# Fitting a minibinder to a nematode surfactant protein B

A methionine juts from a helix of surfactant protein B from Strongyloidea, and an 85-residue minibinder surrounds it with side chains from its second and third helices. All structures and binding outcomes described here are computed predictions, and none comes from an experiment.

The target sequence: MFAFTAFVILIAAADKVPRDHLDGPYCHMCEVIMNNVRGDFNYDFSNVSPSQLLAKIFYECDQNLAGPANMRCHQIAKDNLMLIYSDLQAGKGAYFICQQLSLC

The starting binder: NEFVEMFERLFEELLEENRELAKQSEEGRNEVYEKYNRLQRETFKRFVRENPETEESERQFMELLAVMSEKDVEFEEFIAEMAAQ

Predicted starting complex, target first:
Amino acid sequence: MFAFTAFVILIAAADKVPRDHLDGPYCHMCEVIMNNVRGDFNYDFSNVSPSQLLAKIFYECDQNLAGPANMRCHQIAKDNLMLIYSDLQAGKGAYFICQQLSLC
Amino acid sequence: NEFVEMFERLFEELLEENRELAKQSEEGRNEVYEKYNRLQRETFKRFVRENPETEESERQFMELLAVMSEKDVEFEEFIAEMAAQ
Repeated sequence: MFAFTAFVILIAAADKVPRDHLDGPYCHMCEVIMNNVRGDFNYDFSNVSPSQLLAKIFYECDQNLAGPANMRCHQIAKDNLMLIYSDLQAGKGAYFICQQLSLC
Repeated sequence: NEFVEMFERLFEELLEENRELAKQSEEGRNEVYEKYNRLQRETFKRFVRENPETEESERQFMELLAVMSEKDVEFEEFIAEMAAQ
């Protein structure tokens, strides 16, 4: 909370420090889904559109989750599609993406 | 956007057709969640298949996503209302 200007600098430095060992309850599932998406596109997103990406994420949600948890998966994907897309195109890994989503 | 109109219609039908199931039990409500998630996936899957990527289809895509997100809220309210009965 303190010193948002100085803390912003510290937050940037903290990006190089692993997050704590207590990931959220959805961290592993997020990683599974993102890794399945990455593998299905052969780790190459240069020719993938946002709509193609979302279709794959919805598919992975539906295969790995059910009921309210699956609805949350769809919601997170819709709300964060462009962030996920940008990260995947930049070659970011599943754990990084899932940290950006605040799930890890 | 014909996909938004279709999704809105199918959403209302889903709520009406599953009202009693959603009242019966948590298991019934979970089944209605599954139907709703499937409706989103099937609507979007059809959109992607039928719409080559153009500036217009991208706008329609973003509009469809926004509507689905709005209906998420309505759906959760519906489920909560049914659970209270």

That methionine is the target's Met71. Each variant mutates the current lead, the best design so far, beginning with the starting binder.

## 1. What does leucine 65 to phenylalanine do?

The binder's Leu65, in helix 3, rests against the target's Leu54 and Lys78. The variant ranks worse. Phenylalanine reaches the same partners, so the contacts offer no clear explanation, though the ring may be too bulky.

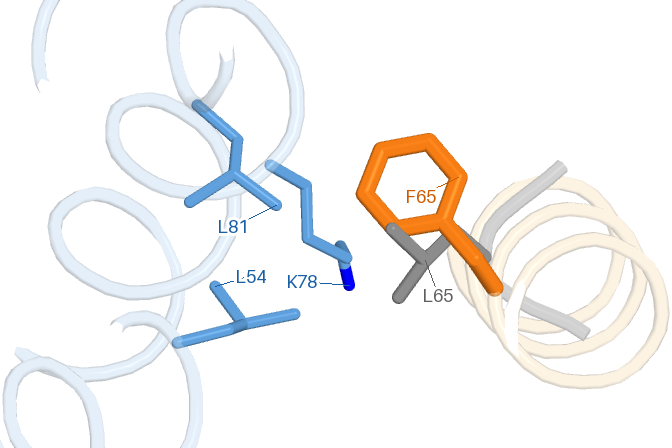
Leucine 65 to phenylalanine, with the old side chain gray, the new one orange, and target residues Leu54, Lys78 and Leu81 blue. Dashes in these pictures mark polar contacts in a single prediction; the discussion ignores those that don't recur across predictions.

## 2. How does aspartate 72 to proline fare?

Asp72, also in helix 3, touches the target's Met71 and forms a salt bridge with its Lys78. The predicted loss is large. No reliable binding pose emerges, plausibly because proline both removes the charge and disrupts the helix.

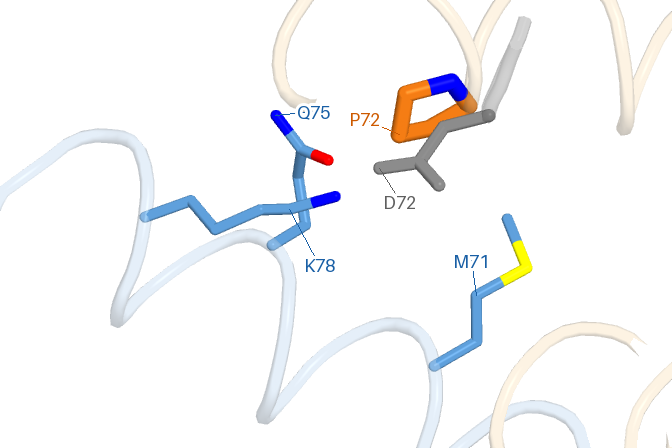
Aspartate 72 to proline, beside target Met71, Gln75 and Lys78.

## 3. What about glutamate 53 to proline?

From a binder loop, Glu53 hydrogen-bonds to the target's Ser49 and Ser51. This variant is a far poorer predicted binder, and its placement is uncertain. Proline cannot make those side-chain bonds and may also force the loop out of shape.

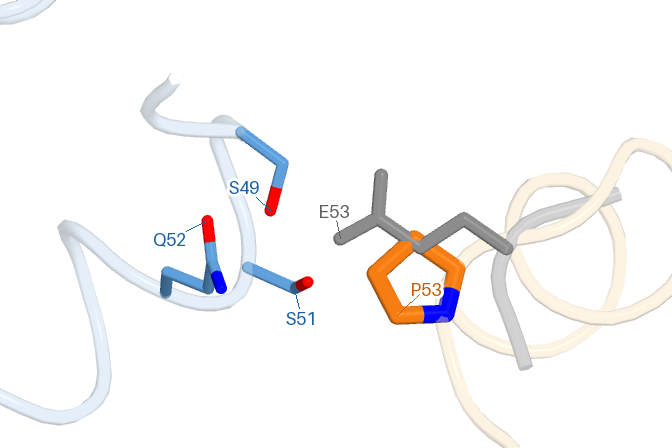
Glutamate 53 to proline, laid onto the current lead's pose near target Ser49, Ser51 and Gln52.

## 4. Where does arginine 41 to proline rank?

Arg41, in the binder's helix 2, makes a salt bridge with the target's Asp62. The variant ranks far worse, with no trustworthy pose. Proline erases the charge pair and lacks the backbone hydrogen that a helix relies on, and either could be responsible.

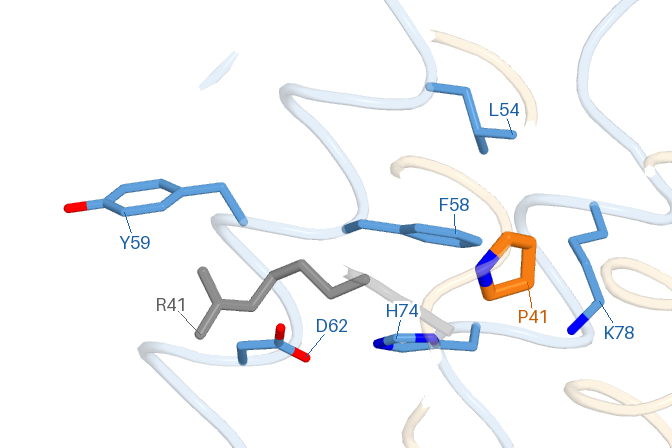
Arginine 41 to proline, laid onto the current lead's pose near target Phe58, Tyr59 and Asp62.

## 5. What follows from asparagine 37 to arginine?

Asn37 in helix 2 hydrogen-bonds to the target's Gly67 backbone and nestles against its Asn70 and Met71. The mutation brings a large predicted loss. The complex is too uncertain to interpret, but a long, charged side chain probably fits this snug spot badly.

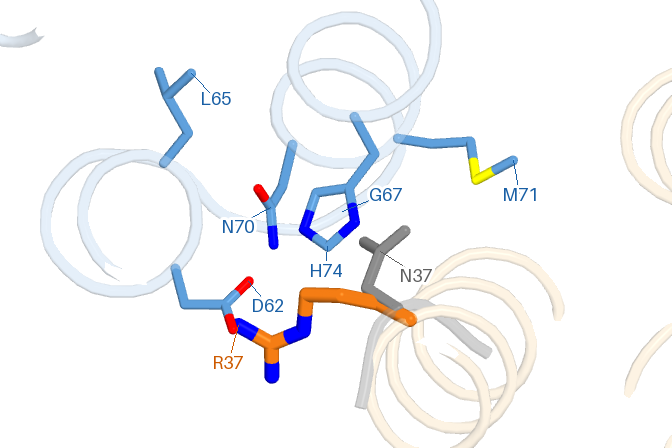
Asparagine 37 to arginine, among target Gly67, Asn70, Met71 and His74.

## 6. How about aspartate 72 to arginine?

The binder's Asp72 lies against target Met71 and pairs with Lys78. With arginine there, the design ranks far worse and has no dependable pose. A likely reason is that attraction to the lysine turns into repulsion.

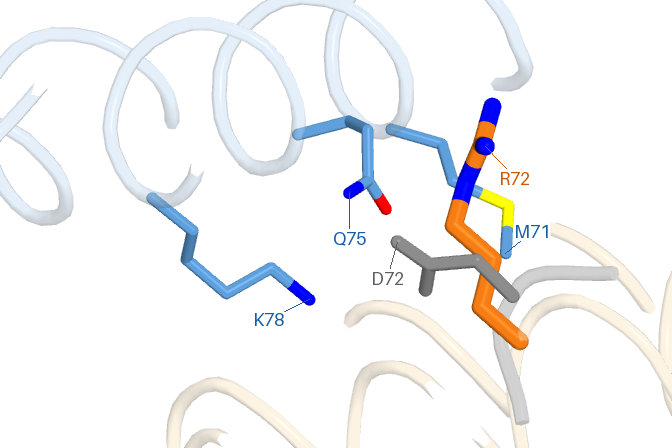
Aspartate 72 to arginine, near target Met71, Gln75 and Lys78.

## 7. What does phenylalanine 44 to arginine change?

Phe44 in helix 2 contacts the target's Ser51, Leu54, Ala55 and Phe58. The result is a much poorer predicted binder that cannot be placed with confidence. Burying a charge against this mostly nonpolar patch is probably costly.

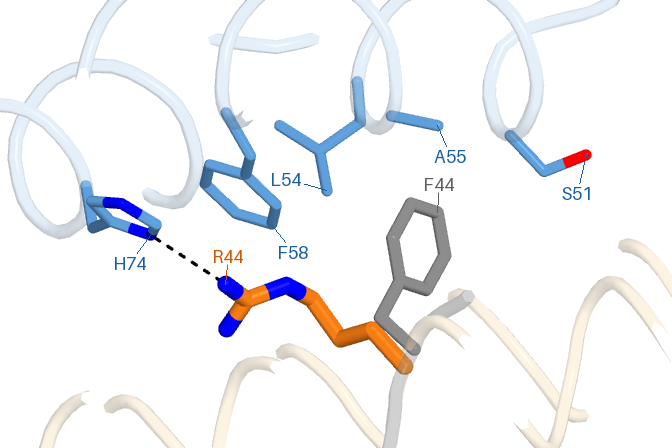
Phenylalanine 44 to arginine, facing target Ser51, Leu54, Ala55 and Phe58.

## 8. How does glutamate 34 to aspartate compare?

Glu34 in helix 2 touches the target's Ala66 and hydrogen-bonds to its Gly67 backbone. The predicted gain is large, and this variant becomes the current lead.

Asp34 keeps the hydrogen bond but leaves Ala66. Elsewhere, binder Asn37 meets target His74 and binder Val48 meets target Gln52, while Phe44 loses the target's Ser51 and Ala55. Making the same bond with a shorter side chain may let the helix settle more comfortably.

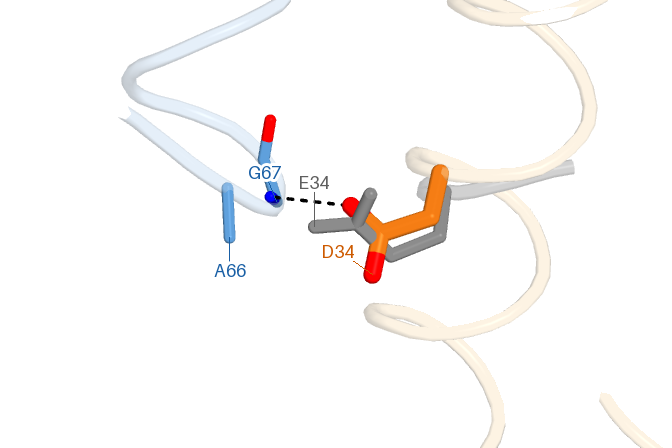
Glutamate 34 to aspartate, beside target Ala66 and Gly67.

## 9. What comes of serine 69 to aspartate?

Ser69 in helix 3 only grazes the target's Lys78 and Asp79. The ranking hardly moves, so serine stays. Asp69 forms a salt bridge with Lys78 but sits near the negative Asp79, and the two effects may cancel.

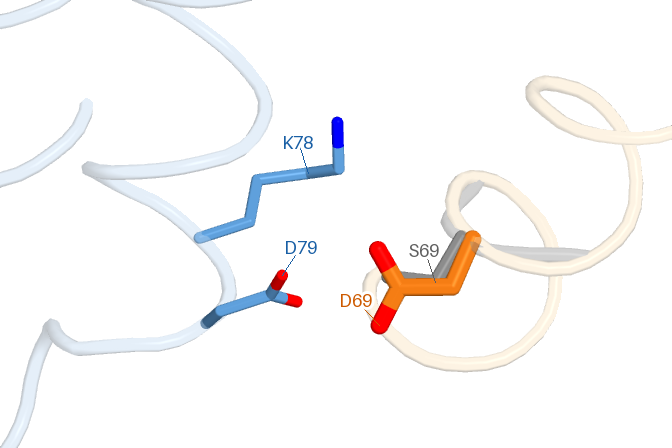
Serine 69 to aspartate, near target Lys78 and Asp79.

## 10. What does lysine 45 to glutamate do?

Lys45 in helix 2 has no consistent contact with the target. The variant is a better predicted binder and takes over as the current lead. Glu45 merely brushes the target's Ala55 and Tyr59, too little to explain the gain.

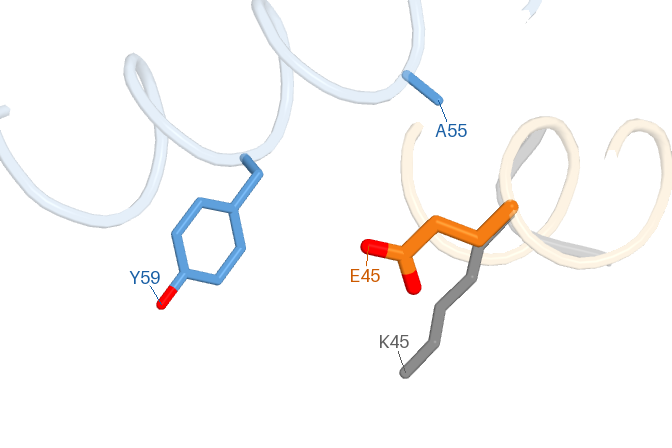
Lysine 45 to glutamate, near target Ala55 and Tyr59.

## 11. Where does phenylalanine 44 to alanine rank?

In the current lead, Phe44 leans on the target's Leu54 and Phe58. Alanine ranks better and is carried forward.

Ala44 touches target Ala55 and Phe58. Hydrogen bonds form from binder Asn37 to the target's Gly67 backbone, as in the starting design, and from binder Glu58 to target Ser49. Binder Glu53 trades Ser49 for Gln52, while binder Phe61 loses Pro50 and Leu81. A small nonpolar side chain may let the surfaces reseat without the bulk or charge of arginine.

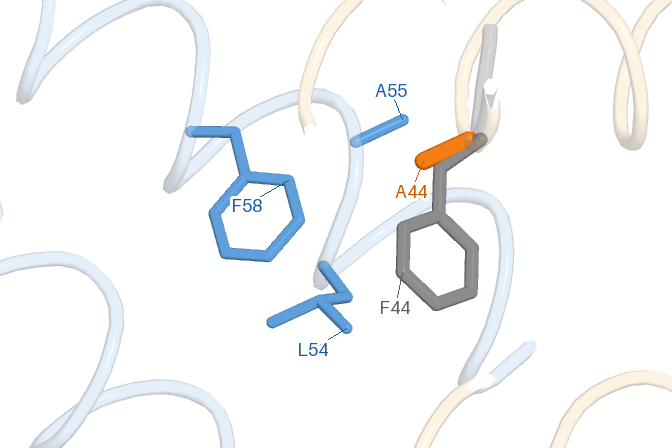
Phenylalanine 44 to alanine, facing target Leu54, Ala55 and Phe58.

## 12. How does phenylalanine 75 to isoleucine fare?

Phe75 in helix 3 is part of the cluster around the target's Met71. Predicted binding is about the same, and the current lead stands. Ile75 scarcely reaches Met71, binder Asn37 loses its bond to Gly67, and binder Phe47 picks up target Ser51, which may compensate.

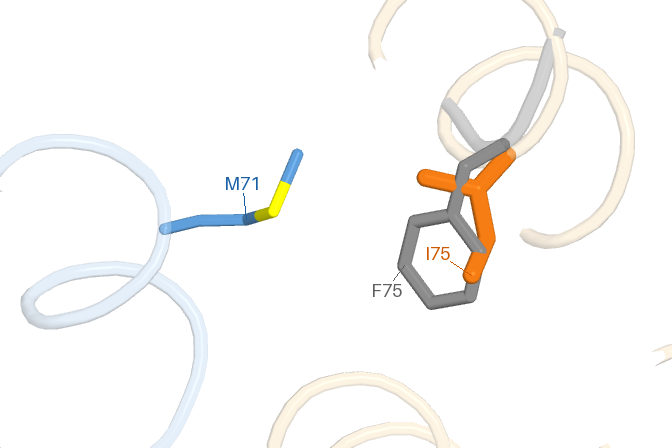
Phenylalanine 75 to isoleucine, beside target Met71.

## 13. What about aspartate 72 to tryptophan?

The binder's Asp72 still touches target Met71 and pairs with Lys78. This mutation is a predicted loss.

Trp72 lies against target Met71 and Gln75, and binder Met62 gains target Met82. The salt bridge disappears, as do the hydrogen bonds from binder Asn37 to Gly67 and binder Gln40 to His74. Added packing apparently cannot replace these polar links.

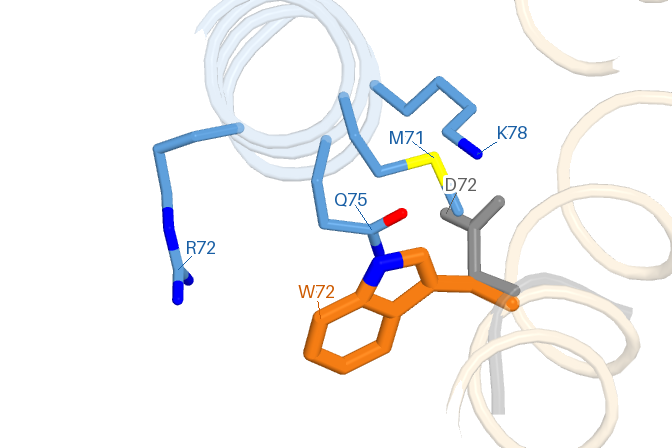
Aspartate 72 to tryptophan, among target Met71, Arg72, Gln75 and Lys78.

## 14. What follows from arginine 38 to glycine?

Arg38 in helix 2 makes only glancing contact with the target's Asp62. The variant ranks about level and is not kept. Glycine is just as marginal a neighbor, suggesting that this side chain contributes little.

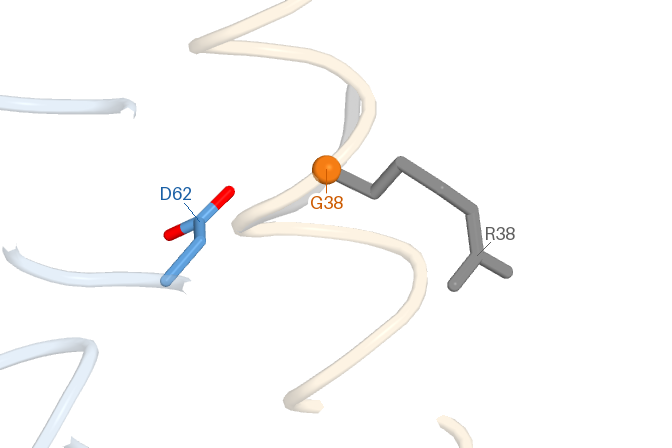
Arginine 38 to glycine, near target Asp62.

## 15. How does leucine 65 to valine compare?

The binder's Leu65 now contacts target Leu54, Lys78 and Leu81. Predicted binding holds steady, and leucine stays. Val65 keeps only Lys78, but binder Met62 reaches Leu81, perhaps making a smaller residue easier to accommodate than phenylalanine.

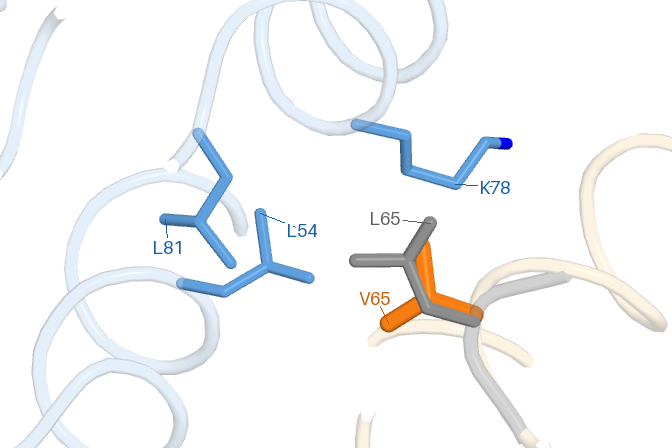
Leucine 65 to valine, facing target Leu54, Lys78 and Leu81.

## 16. What does asparagine 37 to valine change?

The binder's Asn37 bonds to the target's Gly67 backbone and sits against its Asn70, Met71 and His74. The variant roughly ties with the current lead, which is retained. Valine keeps the packing without the hydrogen bond, so compact size may matter more here than polarity, consistent with the loss for arginine.

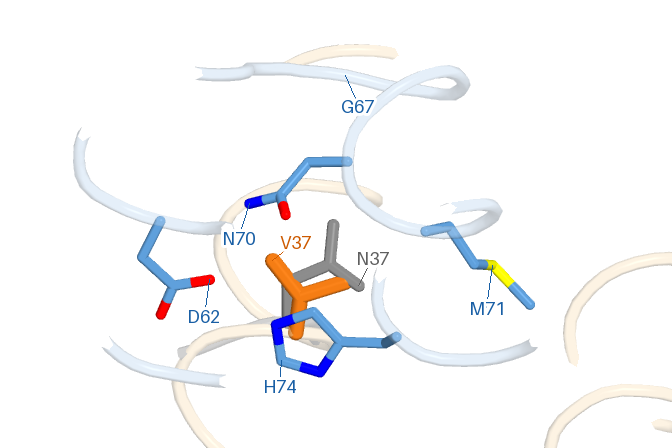
Asparagine 37 to valine, among target Gly67, Asn70, Met71 and His74.

## What does this target want from a binder?

The best design combines glutamate 34 to aspartate, lysine 45 to glutamate and phenylalanine 44 to alanine. It is a far better predicted binder than the start, with a confidently modelled interface.

Its sequence: NEFVEMFERLFEELLEENRELAKQSEEGRNEVYDKYNRLQRETAERFVRENPETEESERQFMELLAVMSEKDVEFEEFIAEMAAQ

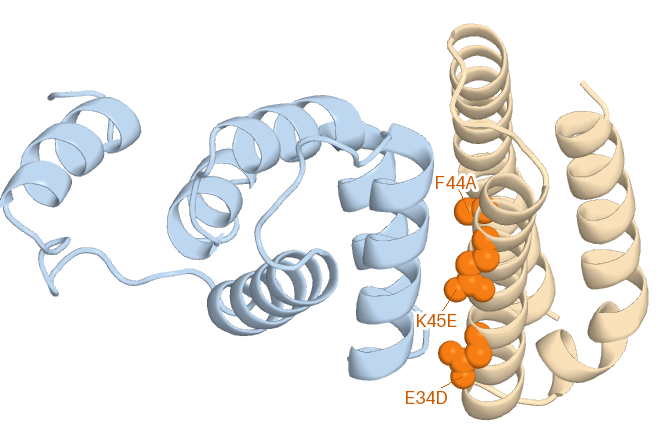
The final complex, with the target pale blue, the binder pale orange and the mutated side chains as orange spheres.

The predictions favor a nonpolar cradle for the target's Met71, built from binder Tyr33, Tyr36 and Phe75, with isoleucine tolerated at 75. Around it, they favor a short acid at binder position 34 for the target's Gly67 backbone, and aspartate at 72 opposite Lys78. The best design also keeps binder Arg41 paired with target Asp62 and Glu53 bonded to target Gln52, though only proline is tried at those positions.

Modest size suits the other close contacts on the binder: alanine at 44, asparagine or valine at 37, and leucine or valine at 65. Glutamate is preferred to lysine at 45, for unclear reasons. The predictions argue against proline at 41, 53 or 72, arginine at 37, 44 or 72, and large rings at 65 or 72.